A nanobody against a DUF3224 domain-containing protein

The starting design is a 123-residue nanobody that lies across the strands of its target, a DUF3224 domain-containing protein from Pseudonocardiaceae, and reaches the adjoining loops. All structures and binding effects described here are computed predictions, not measurements.

Target sequence: MRASGTFTVDAWEPETPYDQRDGVDLGHTTLRKTFAGDMTATSEVHMTSVVVPATQSAAYVAIERVEGTLAGRGGSFVLQHSATADSSGQSLLVTVVPDTGTGELTGLVGSLLITKDGDQHTWSLDYTLG

Starting design: EVQLVESGGGLVQAGGSLRLFCAASGFLVSDYDMSWLRQAPGKRREWVALIYTSGSRYYADSVKDRFTISRDNAKNTVSLQMNSLKPEDTAIYFCAREIGSKDNEGHFILYYWGQGTQVTVSS

Modelled complex:
């Protein structure tokens, strides 16, 4: 099954880096999102990150709890993120954490693609239900 | 090396104005979404203003109609005009650049930011 739409970042709350040594910054950021399109939902993201300004390298991992309606099915689920970036490019992997689907989303598994088109974030989810 | 240096902070009376500047090096401000954030004593950092690569601007509700973000591509700077300042605007203000906004290949919500500039608004 496939679903798609857009999201906005409604809150972006980076903390002061908790470790800044040897040109390597470790940090935590909270984000809140609103999803639209085939999913009407909100989420909260907790992101732990590494930034190396001298080489333009960065990485993050995140846990994101999504709550709302996916393709007419109500419930919640958890996404996990793993991302890296350097001077040559970037990668991002976002997947549904198994067994985190609730309500009508019980058994949800899948992967999420995120793209940015100008000012607009778009998402596409390939998924199955249990 | 990516660097962001904020300046223009200081002490100002309530109702007054300040203009903050962010000098960027290691990249062109025209290629990335740029933001201002602030952190008040004892509080978490909060987003204040954003200018997209397209030139579109967006503001937190608490500063809307009082603050203006601008970009000067020739000087490679971003600025924040702050008018009608209130004691609750007292904070360290940070300039930030989005990591990965130059291409459309993904979503990478991480930022480089500077050391900040202090703004103190007295009543």
């Amino acid at each position: 099954m496939r679903a798609s739409g857009t999201f906005t970042v409604d809150a972006w709350e980076p903390e002061t880096p908790y470790d800044q040594r040897d040109g390597v910054d470790l940090g935590h950021t909270t984000l809140r999102k609103t999803f639209a399109g085939d999913m009407t939902a909100t989420s909260e993201v907790h992101m732990t990150s590494v930034v190396v300004p001298a080489t333009q390298s960065a990485a993050y991992v995140a846990i994101e709890r999504v709550e709302g309606t996916l393709a007419g099915r109500g419930g919640s689920f958890v996404l996990q993120h793993s991302a890296t970036a350097d001077s040559s490019g970037q990668s991002l992997l976002v997947t549904v954490v198994p067994d985190t689907g609730t309500g009508e989303l019980t058994g949800l598994v899948g992967s999420l693609l995120i793209t940015k088109d100008g000012d607009q974030h778009t998402w596409s989810l390939d998924y199955t239900l249990g | 090396e990516v660097q962001l240096v904020e300046s223009g902070g200081g002490l100002v009376q309530a109702g007054g104005s300040l203009r903050l500047f962010c000098a960027a090096s290691g990249f062109l401000v025209s290629d990335y979404d740029m933001s201002w954030l602030r952190q008040a004593p004892g509080k978490r950092r909060e987003w204040v203003a954003l200018i997209y690569t397209s030139g579109s601007r967006y503001y937190a509700d608490s500063v809307k109609d009082r603050f203006t973000i601008s970009r000067d591509n020739a000087k490679n700077t971003v600025s924040l005009q702050m008018n009608s300042l209130k004691p609750e605007d007292t904070a360290i203000y940070f300039c930030a650049r989005e990591i990965g906004s130059k291409d459309n290949e993904g979503h990478f919500i991480l930022y480089y930011w500077g050391q900040g500039t202090q703004v103190t608004v007295s009543s």

Numbering runs sequentially along each chain and follows no antibody scheme. Much of the contact comes from the binder's CDR3 loop, where His107 through Tyr112 cover a largely hydrophobic surface. Binder framework residues Leu37, Trp47 and Trp113 gather around target Trp12 and Pro14. In a more polar region, binder Asp33 and Glu98 form salt bridges with target Lys116, while CDR2 meets target Asp119.

We begin with S54H+Y112K, and the predicted verdict is greatly reduced binding. In the starting design, binder Ser54 in CDR2 hydrogen-bonds to target Asp119, and binder Tyr112 rests on target Val51 and Pro53. The variant cannot be placed reliably, so its contacts are unknown. Histidine may be too bulky to replace the serine, or lysine may suit the nonpolar patch poorly, but we cannot separate the two effects. Neither mutation is kept.

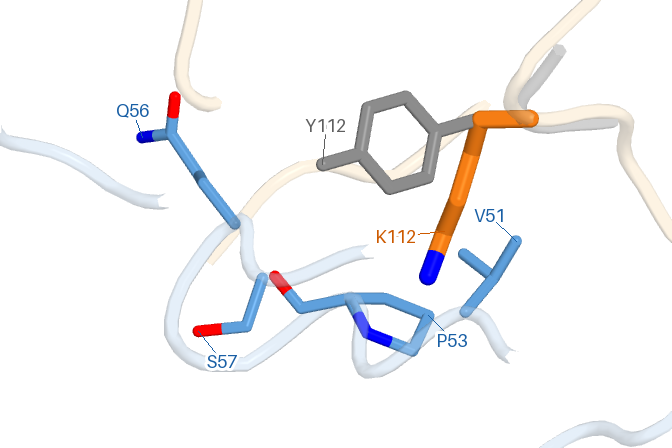
Y112K, with the variant laid onto the earlier design's pose, shows the old side chain in gray, the new one in orange and target Val51, Pro53 and Gln56 in blue. Throughout, dashed lines are the polar contacts of just the one model drawn; some don't hold up in repeat predictions, and the text doesn't count them.

For the Y111D variant, we'd expect weaker binding than for the starting design. Binder Tyr111 lies against target Trp12, and with aspartate there the binder has no dependable pose. A carboxylate is costly to remove from water, which probably makes it a poor neighbor for the tryptophan ring. The tyrosine stays.

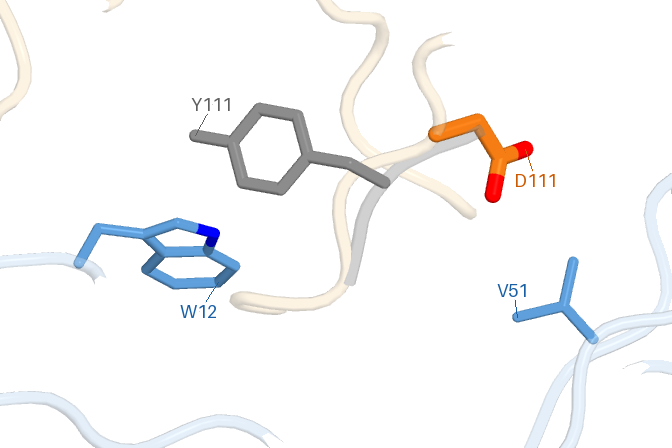
Y111D is shown beside target Trp12 and Val51.

L110K is annotated as reducing predicted affinity. Binder Leu110 nestles among target Met47, Ser49 and Tyr60, whereas the lysine variant's placement is uncertain. None of those target residues offers a negative charge, so the likely problem is burying a lysine without a partner. We keep the leucine.

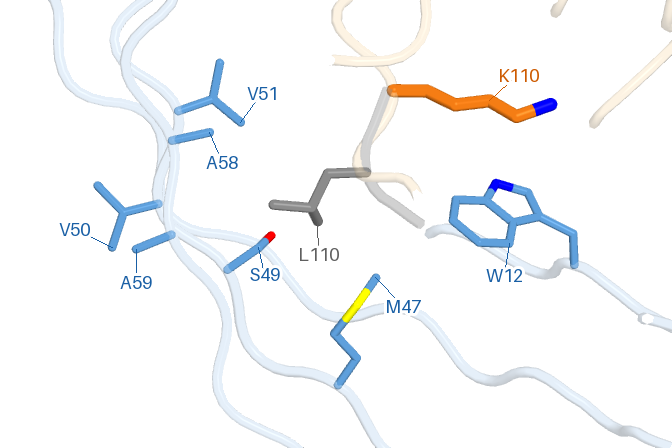
L110K is shown among target Trp12, Met47, Ser49 and Val51.

With I109D+Y111F present, the binder's hold on the target is predicted to loosen. Binder Ile109 originally touches target Leu31 and binder Tyr111 touches target Trp12, but the variant gives no trustworthy contacts to compare. Phenylalanine preserves the aromatic ring, while aspartate puts charge beside a leucine. The aspartate is thus the more plausible cause, though it is not tested alone. Both are set aside.

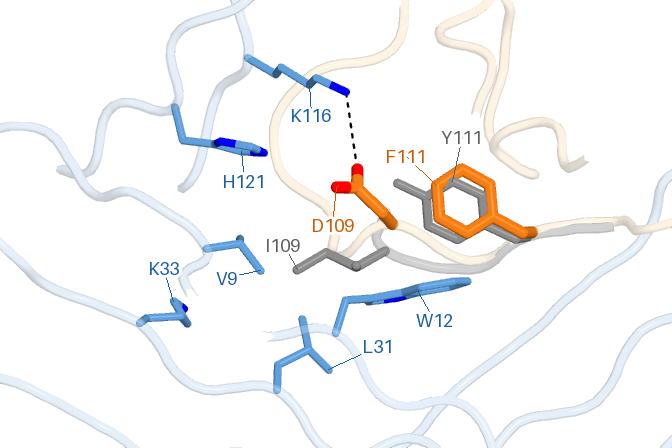
I109D+Y111F is shown with target Val9, Trp12, Leu31 and Lys33.

Relative to the best design so far, still the starting one, Y111G leaves the modelled association about the same. Glycine gives up the contact with target Trp12 and makes no lasting replacement. The ring at binder position 111 therefore seems dispensable, which suggests that Y111D suffers from what it adds more than from what it removes. With no gain, Y111G is not adopted.

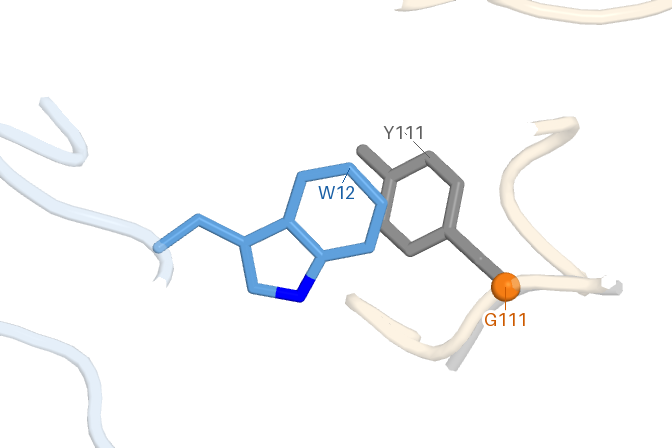
Y111G is shown next to target Trp12.

The computed verdict on H107Y+I109P is improved binding. Binder Tyr107 retains the histidine's contacts with target Ile114 and His121 and also reaches Phe7. Binder Pro109 still touches target Leu31 and adds Met47 and Tyr60. Nearby, binder Phe108 picks up target Gln90, and binder Tyr112 picks up target Gln56. The longer aromatic side chain may fill its site better, and proline may hold the loop in a suitable bend, but the credit belongs to the pair. Both are carried forward.

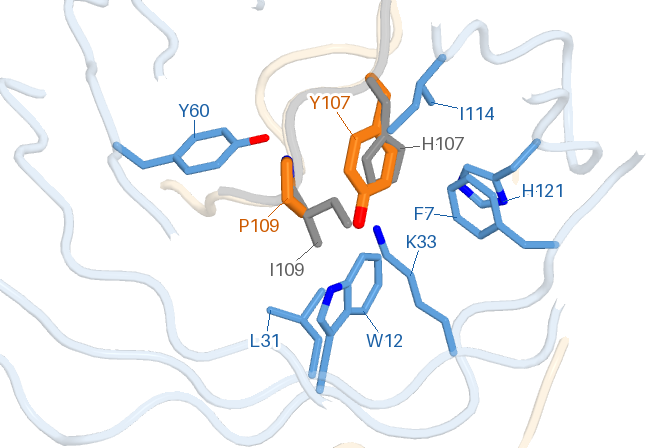
H107Y+I109P is shown with target Phe7, Leu31, Tyr60, Ile114 and His121.

For G100L+E105K, we'd expect stronger binding than for the best design so far. Binder Glu105 only grazes target Thr115 and Lys116, whereas Lys105 forms a salt bridge with target Asp117 and a backbone-to-backbone hydrogen bond with target Lys116. Binder Leu100 brushes target Ala85 and Gln90, little more than the glycine does. Binder Arg97 gains a hydrogen bond to target Gln56, and binder Tyr107 gains one to target Lys33 along with packing against Leu92, while the recently added contacts of binder Phe108 and Tyr112 disappear. Charge pairing is an attractive explanation, although the leucine may contribute too. We keep both mutations.

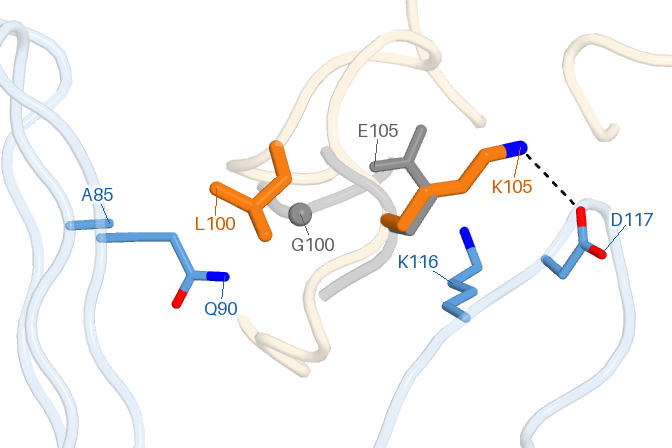
G100L+E105K is shown with target Ala85, Gln90, Lys116 and Asp117.

The prediction classes R97E, at the base of CDR3, as affinity-reducing. Binder Glu97 hydrogen-bonds to target Gln56, as the arginine does. Binder Tyr32 also gains a bond to that glutamine and binder Ile99 meets target Val51, while binder Pro109 loses target Leu31. These contacts do not clearly explain the decline. The arginine remains.

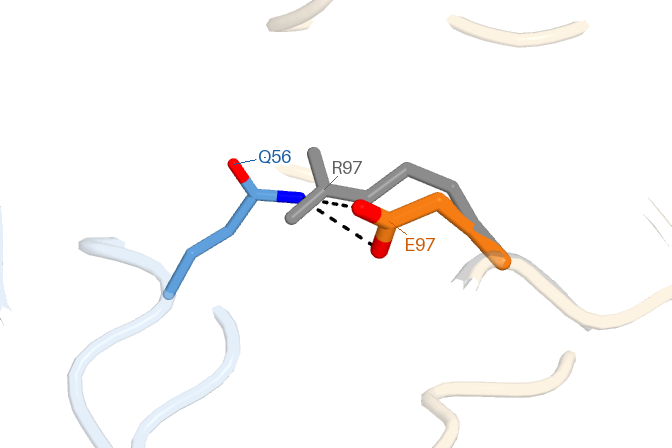
R97E is shown beside target Gln56.

With L110I in place, the binder's hold is expected to stay about the same. Binder Ile110 keeps the leucine's contacts with target Met47 and Tyr60 and drops the one with Ser49. Taken with L110K, this suggests that the site cares more about hydrophobic character than about exact branching. The mutation is not carried forward.

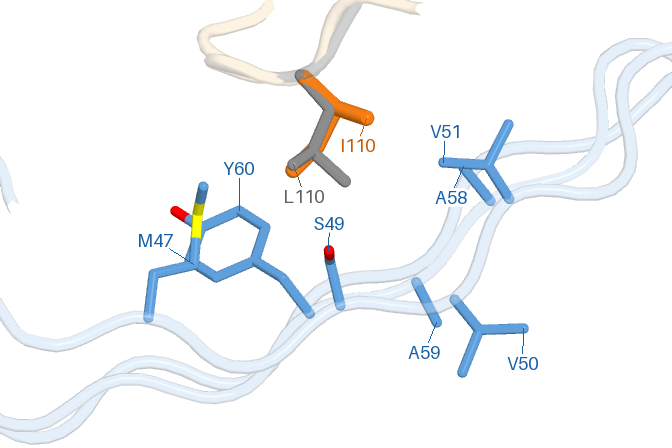
L110I is shown among target Met47, Ser49, Val51 and Tyr60.

Relative to the best design so far, N104R+F108Y weakens the predicted association. Binder Arg104 keeps the asparagine's hydrogen bond to target Gln90 and adds bonds to the backbone of Asp86 and Gly89. Binder Phe108 sits against target Ala58, Ala59, Tyr60, Ala83, Thr84 and Ala85. As tyrosine, it leaves Ala58 and Ala59, touches Gln90 and bonds to the target backbone at Thr84 and Ser91. Binder Tyr107 meanwhile loses target Lys33 and Leu92. The added hydroxyl may shift the ring out of a snug position, though the arginine could also be responsible. New hydrogen bonds do not guarantee a better design, and the pair is dropped.

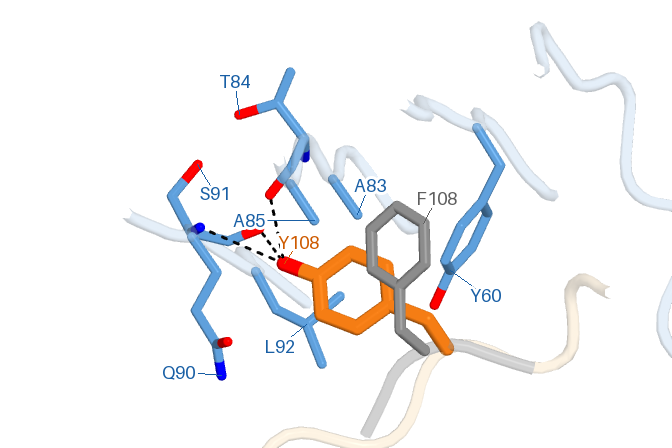
F108Y is shown with target Tyr60, Ala83, Thr84, Ala85, Gln90 and Ser91.

The verdict on Y32K+R97S is essentially unchanged predicted binding. Binder Ser97 gives up the arginine's hydrogen bond to target Gln56, while binder Lys32 in CDR1 forms one where the tyrosine makes only glancing contact. Binder Glu1, Leu100 and Tyr112 gain packing on target Ala54, Gln90 and Gln56, respectively. The gains may offset the loss, or these contacts may matter little. Neither mutation is retained.

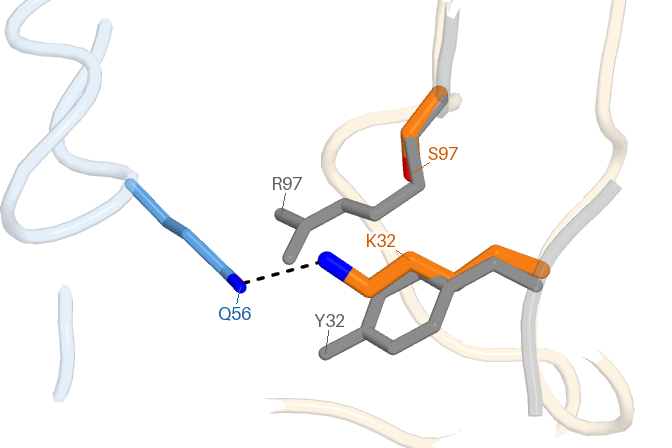
Y32K+R97S is shown around target Gln56.

For D33L+Y107T, we'd expect far weaker binding than for the best design so far. Leucine cannot form the salt bridge that binder Asp33 in CDR1 makes with target Lys116. Threonine is much shorter than binder Tyr107, which spans target Phe7, Leu92, Ile114 and His121 and bonds to Lys33. No reliable pose emerges, and either loss, or both, could account for the outcome. Both mutations are discarded.

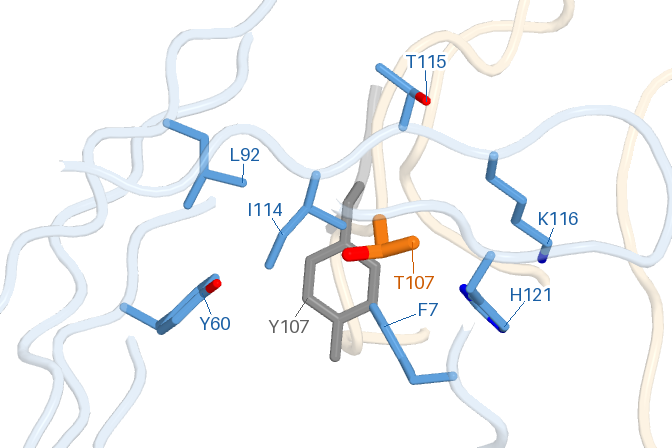
Y107T is shown with target Phe7, Leu92, Ile114 and His121.

G106Q+Y107L is annotated as lowering computed affinity. Binder Gly106 only skims target Gln90 and Lys116, and glutamine there settles against target Leu92. Binder Leu107, however, retains only target Phe7 from the tyrosine's partners. Both variants that remove Tyr107 fare worse, which points to a need for a large aromatic side chain, although each carries a second mutation. The design stays as it is.

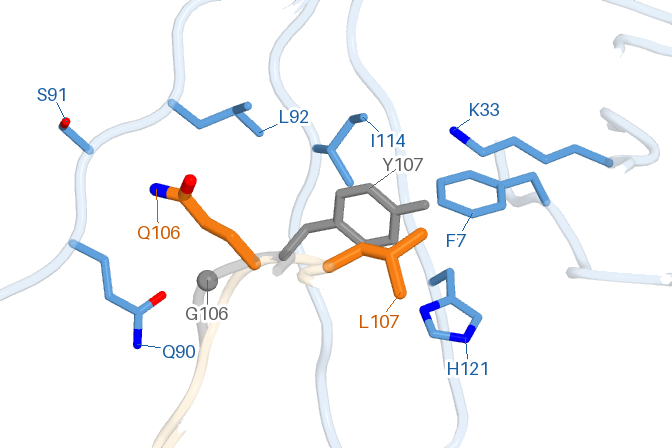
G106Q+Y107L is shown with target Phe7, Lys33, Leu92, Ile114 and His121.

With P109W present, the modelled hold loosens greatly. Binder Pro109 lies against target Leu31 and Tyr60. Tryptophan keeps Leu31 and reaches target Val9 and Trp12, but leaves Tyr60. Despite some new contacts outside CDR3, its neighbors suffer: binder Lys105 loses its salt bridge to target Asp117, binder Tyr107 its bond to target Lys33, and binder Phe108 its contact with target Ala58. The bulky ring probably displaces the loop, and we keep the proline.

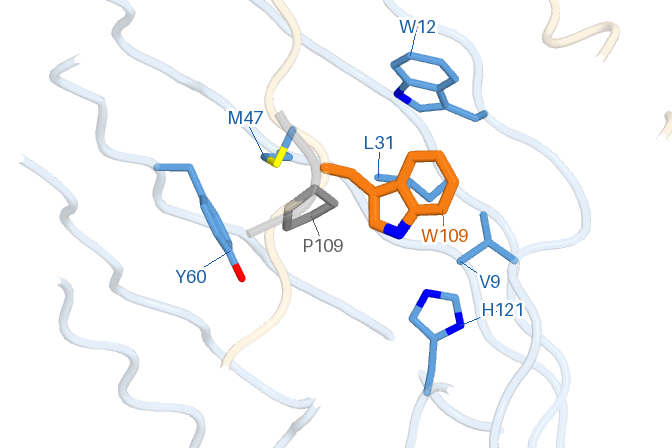
P109W is shown among target Val9, Trp12, Leu31 and Tyr60.

Relative to the best design so far, E98S strengthens the predicted association. Binder Glu98 in CDR3 forms a salt bridge with target Lys116, whereas serine has no persistent target contact. The gains appear elsewhere, as binder Tyr52 packs against target Lys116 and Gly118, and binder Tyr58 hydrogen-bonds to target Asp119. Since binder Asp33 already pairs with that lysine, a second carboxylate may be redundant, and removing it may let CDR2 settle against the target loop. This mutation is kept.

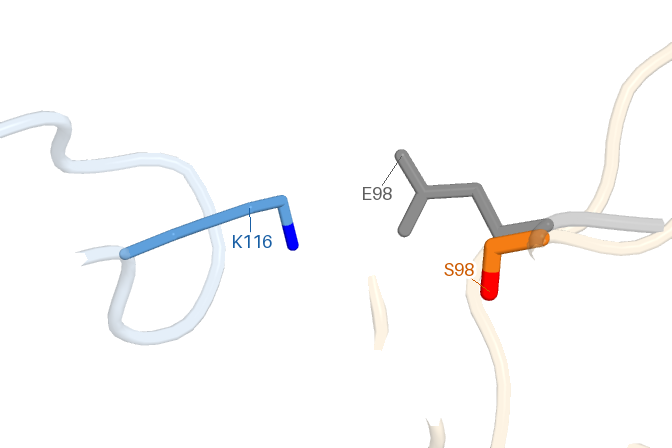
E98S is shown beside target Lys116.

The best design overall carries E98S+G100L+E105K+H107Y+I109P, all in CDR3. It is predicted to bind far better than the starting design, with moderate confidence in the modelled interface.

Final design: EVQLVESGGGLVQAGGSLRLFCAASGFLVSDYDMSWLRQAPGKRREWVALIYTSGSRYYADSVKDRFTISRDNAKNTVSLQMNSLKPEDTAIYFCARSILSKDNKGYFPLYYWGQGTQVTVSS

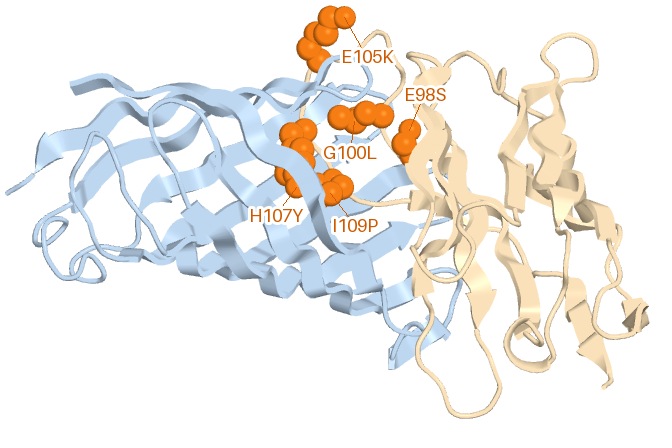
The whole final complex is shown with the target in pale blue, the binder in pale orange and the side chains that differ from the start as orange spheres.

For this target, the predictions favor a closely fitted, mostly hydrophobic stretch at binder positions 107 to 110. That means tyrosine at 107 against target Phe7, Ile114 and His121, phenylalanine at 108 in the alanine-rich patch, compact proline at 109, and leucine or isoleucine at 110. Binder position 111 can do without its ring. In the polar region, they favor binder Lys105 opposite target Asp117, and binder Asp33 opposite target Lys116, with a small neutral serine at binder position 98.

The predictions argue against lysine at binder position 110, aspartate at 111, glutamate at 97 and especially tryptophan at 109. Paired mutations also cast doubt on charge at 109 or 112, a smaller residue at 107 and a hydroxyl on the ring at 108. Above all, they favor preserving the fit of the CDR3 loop as a whole over adding contacts at any one position.